# Fitting a nanobody to a helix-turn-helix regulator

The target is a helix-turn-helix transcriptional regulator from Microbacterium, possibly just one domain of it: MTERIPRNPRAALVDQWPDTPTSDPAGEAVRRFVLNLRDALGDRSVRAVARDAGLDERTIRHVLAGSVWPDLLTVSRLERAVGVNLYPGAN

The starting binder is a 116-residue nanobody: EVQLVESGGGLVQAGGSLRLSCAASGSVSSDDRMGWYRQAPGKQRVVVASITSDGSAFYSNSVKGRFTISRDNAKNTVYLQMNSLKPEDTAVYYCWLRRPSDEAYWGQGTQVTVSS

Backbone model:
Amino acid sequence: MTERIPRNPRAALVDQWPDTPTSDPAGEAVRRFVLNLRDALGDRSVRAVARDAGLDERTIRHVLAGSVWPDLLTVSRLERAVGVNLYPGAN
Amino acid sequence: EVQLVESGGGLVQAGGSLRLSCAASGSVSSDDRMGWYRQAPGKQRVVVASITSDGSAFYSNSVKGRFTISRDNAKNTVYLQMNSLKPEDTAVYYCWLRRPSDEAYWGQGTQVTVSS
């Protein structure tokens, strides 16, 4: 039995990130966060938002790409920098 | 390939209301995200609200509770009901549409001016 949780973060990701919904609740929450972040960025550069948020530009790019799980600090700083709540919360 | 036409802007006194409309035409899908940005004089363009085809809405903190976004998928039209308007809401409001592939389209904007 080798089905213990050897889940890398990609187990919550879909083939067409971030366009395709997933049934995993954590993955879906991050997917919606990414979509909302893209909406909030508009024409602003990731570099400009990173500066305002006090975050490394690469950190934001990895979150957008779905290659990392954003921590609460990253979420909080991004929400403050773009002026909107991005995380969807509980349904 | 997508055209966005805003309407409903104008001059209103503080505390008043306006309803913005944006009709999308061309190759539009119900899977496209639609929403509103605004740009106040001397400031960067910022998100106001967006909505998915299933009706999930997202609002900036400064408008939450005062503005309501809604969507008519049959008409490919998005609306922004703006209540309890403040002078700080004075801006050019831009309709936008974003495809699942991340391609974005913008309207030419409509002016909203809130006088005290």

The site spans the target's helical residues L35, N36 and R38 to A40, plus loop residues including D19, G42 to R44 and G83 to N85. The nanobody initially surrounds target D39 with R33 from CDR1, S50 from CDR2, and W96 and R98 from CDR3. Numbering runs sequentially along each chain, without an antibody scheme.

Every structure and outcome here is computed, with nothing measured. Each round makes substitutions in the baseline, the best binder so far.

## 1. What do S50T, S56N and D102G do?

The variant ranks lower, and the model cannot place it reliably. In the baseline, S50 hydrogen-bonds to target D39, D102 forms a salt bridge with target R38, and S56 has no steady partner. Glycine cannot keep that bridge, but the three effects are inseparable.

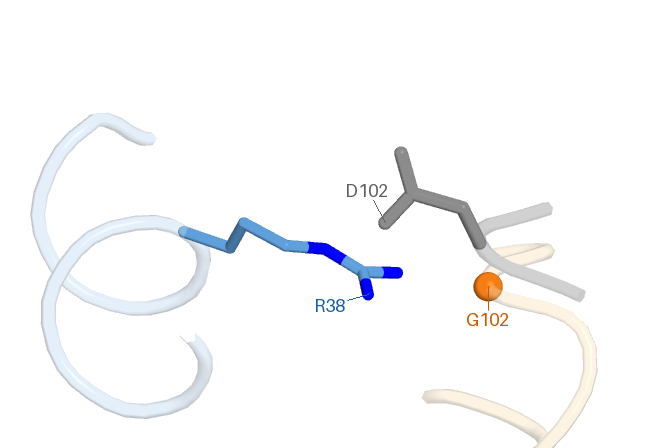
D102G beside target R38, with the old side chain gray, the new one orange and target residues blue. Only one of the repeated predictions is pictured each time, with dashes for its possible hydrogen bonds; a bond that most other predictions lack is treated as absent in the text.

## 2. How do S56E and F58R fare?

Predicted affinity is lower, and the docking is uncertain. F58 in CDR2 rests against target N36, V84 and L86. A charged arginine may suit that largely greasy patch poorly, though the new glutamate could also contribute.

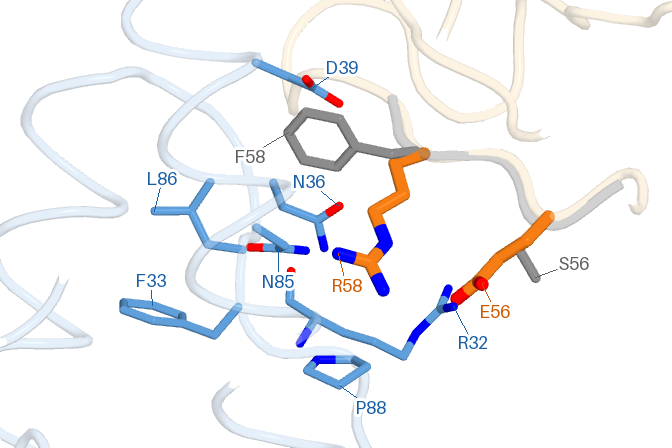
F58R and S56E laid onto the earlier pose, near target N36, D39 and L86.

## 3. What comes of R33K and Y59F?

The pair scores below the baseline, with no dependable binding mode. R33 hydrogen-bonds to target N36 and pairs with D39, while Y59 only grazes target V84. Lysine keeps the charge but offers fewer hydrogen-bonding directions than arginine, which may matter.

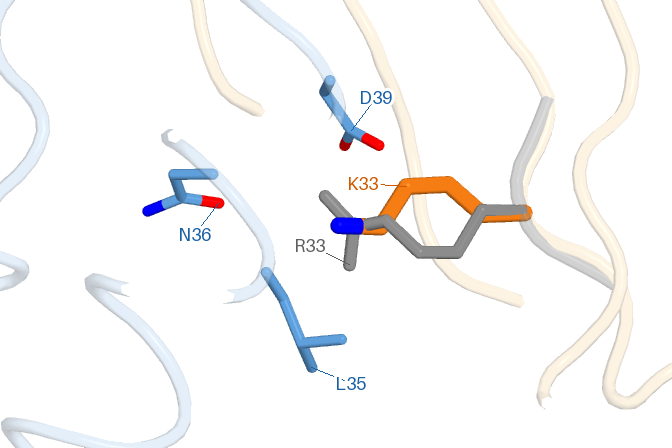
R33K laid onto the earlier pose, with target L35, N36 and D39.

## 4. What about S50H with P100G?

This is predicted to be harmful, and no clear arrangement emerges. Histidine may crowd the spot where serine meets target D39. Glycine removes the proline ring that lies against target D19, and could loosen CDR3.

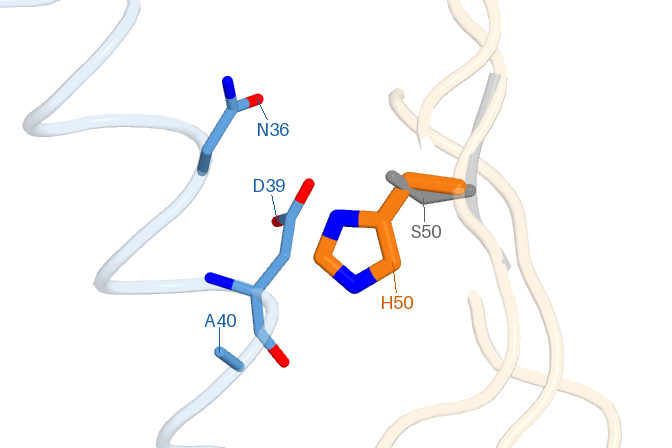
S50H laid onto the earlier pose, with target N36, D39 and A40.

## 5. Where do S50E, S56D and D102L lead?

The design ranks lower and lacks a trustworthy pose. Glutamate at 50 would bring a negative charge up to target D39, and leucine at 102 cannot form the salt bridge to target R38. Repulsion is one plausible cause.

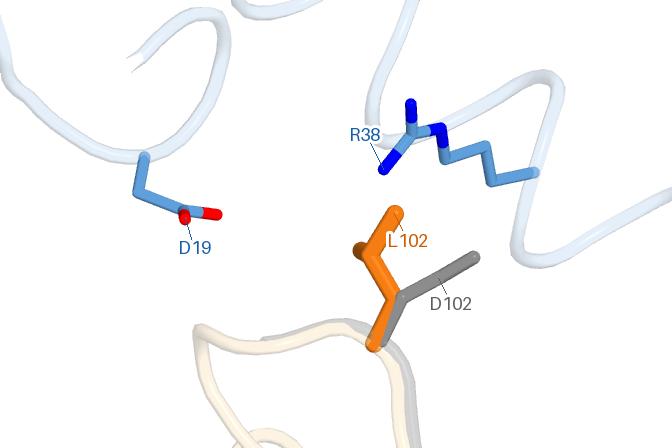
D102L laid onto the earlier pose, with target D19 and R38.

## 6. How do R33L and D102F compare?

Predicted affinity drops, and the binder's position is unresolved. Both substitutions replace a salt-bridging residue with a hydrophobic one, which would cost target D39 and R38 a charged partner each.

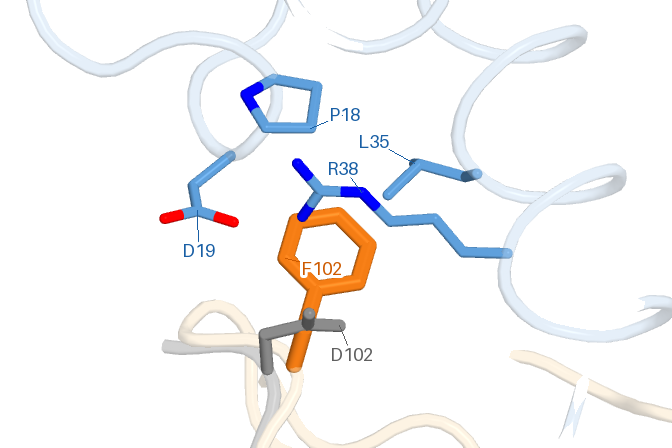
D102F laid onto the earlier pose, with target P18, D19, L35 and R38.

## 7. What follows from S56G, F58W and W96N?

The trio scores below the baseline, without a reliable pose. Tryptophan adds bulk where F58 meets target N36, V84 and L86, while asparagine removes the ring lying against target D39. No single cause can be picked out.

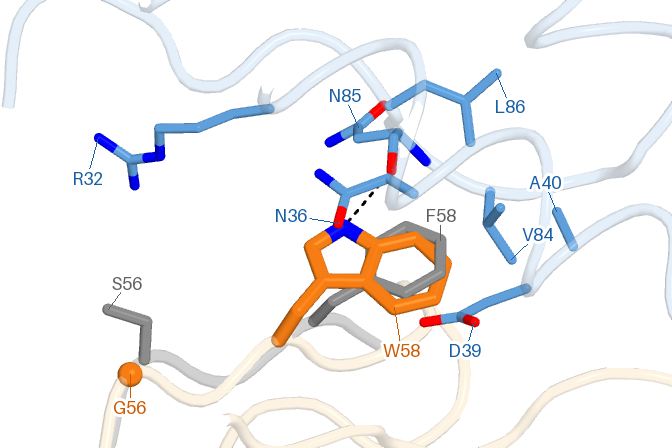
F58W and S56G, with target N36, D39, V84 and L86.

## 8. What happens with F58M, P100L and D102G?

Predicted affinity is far higher, and this becomes the baseline. M58 keeps target N36 and V84, trading L86 for D39. L100 retains target D19, reaches L35 and makes a backbone hydrogen bond to R38. Unlike proline, leucine has a backbone NH to donate, which may help.

G102 gives up the salt bridge and only brushes R38. Elsewhere, binder S50 settles against D39, and N61 leaves target V84 and N85 to bond with the backbone of G83. The credit belongs to the combination.

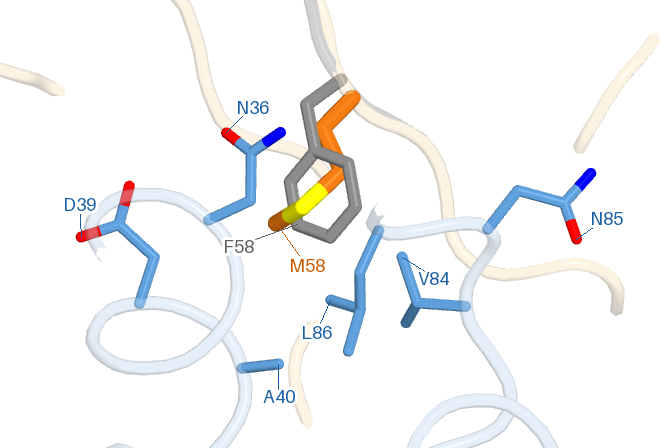
F58M among target N36, D39, V84 and L86.

## 9. How does R33H with R99K turn out?

It ranks far lower, and the model finds no convincing placement. R99 hardly meets target R38, whereas R33 engages L35, N36 and D39. Histidine is shorter and mostly neutral, making position 33 the likelier cause.

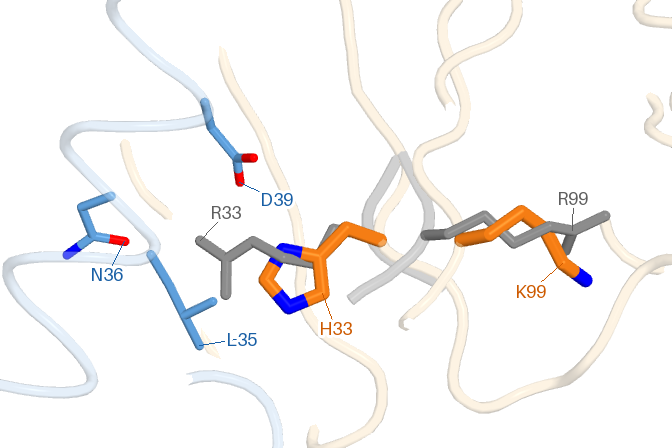
R33H and R99K, with target L35, N36 and D39.

## 10. What is the effect of S50N and L100A?

They are predicted to be very harmful, leaving the pose in doubt. Alanine is probably too short to span target D19 and L35 as leucine does, and asparagine may not fit serine's place beside D39.

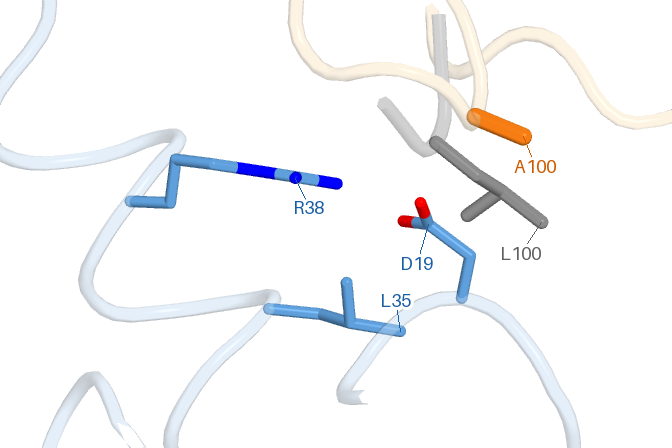
L100A, with target D19, L35 and R38.

## 11. What do S50R and R99S bring?

The variant scores far below the baseline and has no settled pose. Arginine looks complementary to target D39, but binder R33 and R98 already pair with it, and serine's space may be too tight. Losing R99, a marginal contact, could also matter.

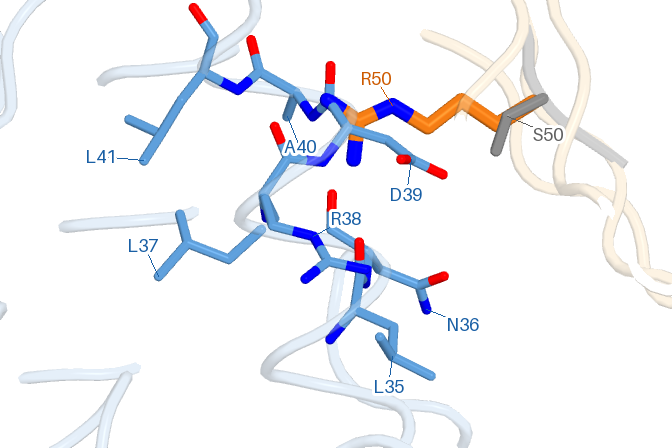
S50R laid onto the earlier pose, with target residues L35 to L41.

## 12. How do Y59P and R98H perform?

Together they are predicted to be harmless, but the baseline stays. H98 swaps the salt bridge to target D39 for a hydrogen bond and close contact, and removes a positive charge near target R38. Those effects may offset each other.

P59, like tyrosine, just skims target V84. Binder S50 loses D39, and V47 takes over V84 from M58.

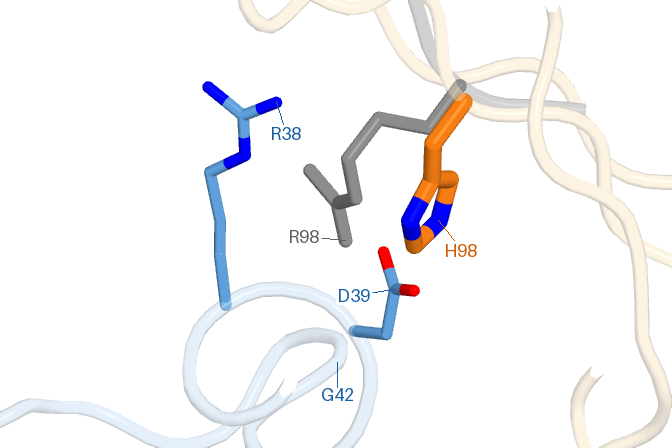
R98H, with target R38, D39 and G42.

## 13. What about R33K, Y59F and L100I together?

Predicted affinity is lower. K33 keeps the bonds to target N36 and D39 but no longer lies snugly against L35 and D39, and binder S50 loses D39 too. I100 reproduces leucine's contacts, and F59 stays peripheral. The thinner support around D39 may explain the decline.

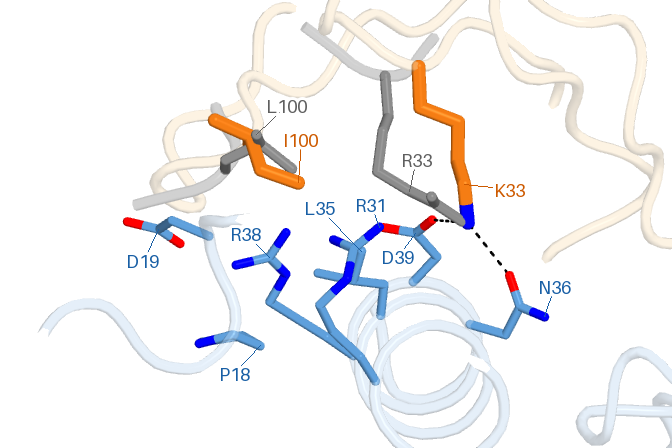
L100I and R33K, with target D19, L35, N36, R38 and D39.

## 14. Where do M58L and W96N land?

The pair ranks far higher and becomes the baseline. L58 holds target N36 and V84 but lets go of D39, while N96 has no steady contact where tryptophan met D39. Contacts alone do not explain the gain. W96N also appeared in round 7, so that loss cannot simply be blamed on it.

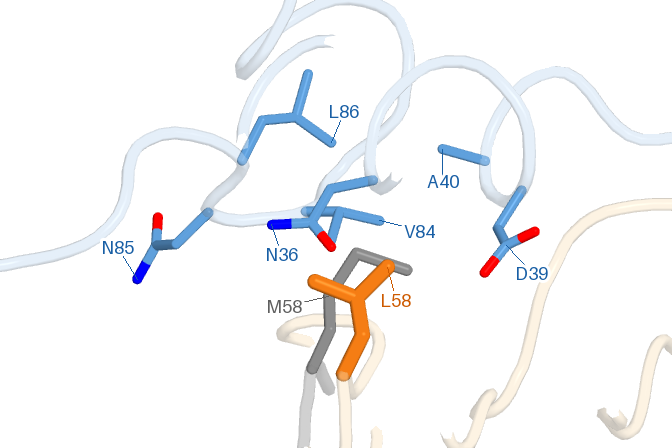
M58L, with target N36, D39, V84 and L86.

## 15. What results from R33K and R98Q?

Predicted affinity is much lower, with no reliable docking. Both arginines form salt bridges with target D39, and R98 also bonds to the backbone of target G42. Altering both at once may leave D39 too weakly held.

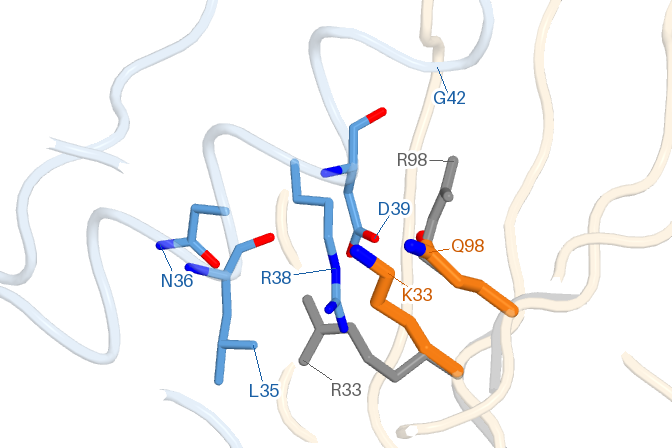
R33K and R98Q laid onto the earlier pose, with target N36, R38, D39 and G42.

## 16. How do L100I and G102D fare?

They are predicted to be helpful, and both carry forward. I100 keeps target D19 and the backbone bond to R38, and regains L35, which leucine had lost in the current baseline. D102 restores the original salt bridge to R38. Either recovery could contribute.

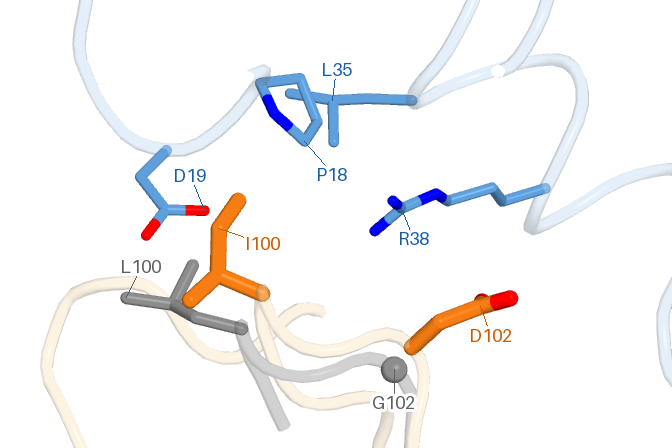
L100I and G102D, with target P18, D19, L35 and R38.

## 17. What do Y59I and D102Y change?

The variant ranks about level, so the baseline stands. Y102 lies against target R38 without a salt bridge, I59 remains at the fringe of V84, and binder V47 loses D39. An aromatic ring against arginine may compensate for the missing charge.

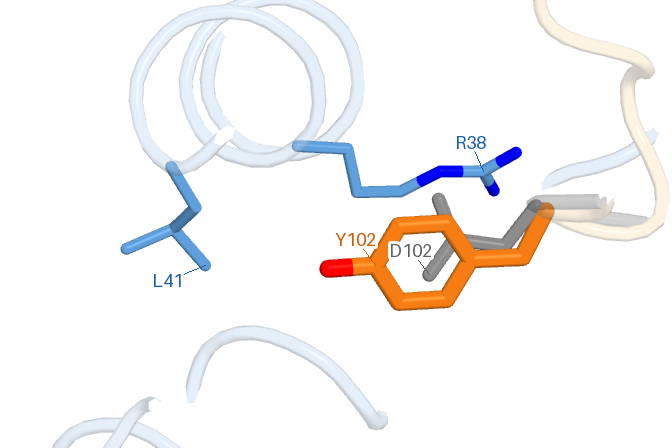
D102Y, with target R38 and L41.

## 18. What comes of R33I, I100V and S101R?

This scores far below the baseline, and its placement is uncertain. Isoleucine cannot make R33's polar bonds to target N36 and D39, and valine shortens the reach toward D19 and L35. Arginine at 101 would put a positive charge near target R38, which serine only grazes.

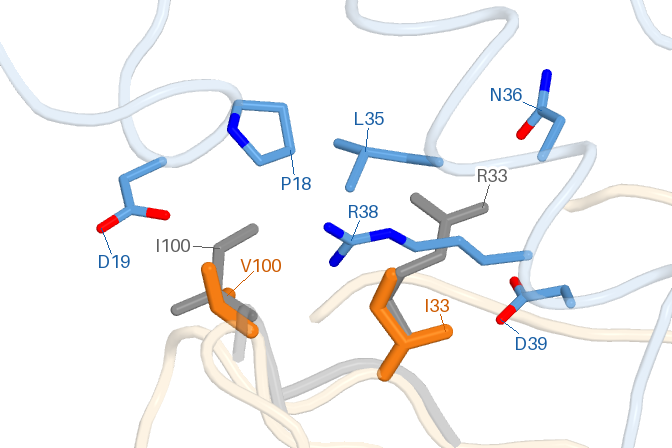
R33I and I100V laid onto the earlier pose, with target D19, L35, N36, R38 and D39.

## What does this target want?

The best design comes from round 16. It ranks far above the start, has a confidently predicted interface, and differs by F58L, W96N and P100I: EVQLVESGGGLVQAGGSLRLSCAASGSVSSDDRMGWYRQAPGKQRVVVASITSDGSALYSNSVKGRFTISRDNAKNTVYLQMNSLKPEDTAVYYCNLRRISDEAYWGQGTQVTVSS

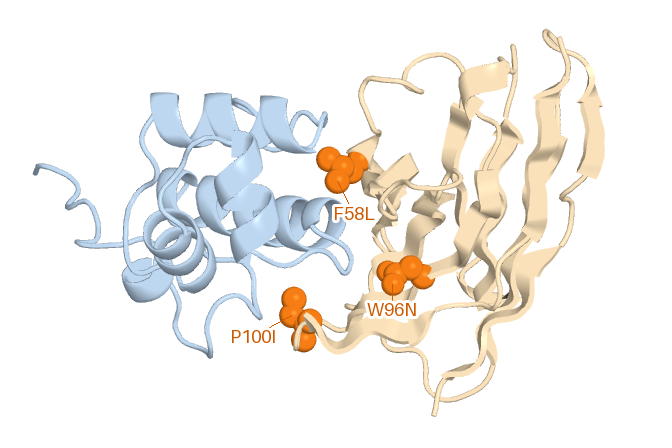
The final complex, with the target pale blue, the binder pale orange and side chains that differ from the start as orange spheres.

The predictions favor surrounding target D39 with arginines at binder positions 33 and 98 and a small serine at 50. Every variant replacing R33 or S50 ranks lower, though always alongside other substitutions. Histidine at 98 appears tolerable.

They also favor medium-sized hydrophobic side chains on either side: leucine at 58 against target N36 and V84, and isoleucine at 100 against D19 and L35. Aspartate at 102 complements target R38, but its charge seems optional, and position 96 needs no large ring.

The framework contributes too. Binder Y37 and V47 meet target D39, N61 bonds to G83, R45 and W106 engage D43, and Q44 rests against R44.

On these predictions, avoid replacing R33, enlarging S50, putting arginine or tryptophan at 58, or shrinking the side chain at 100.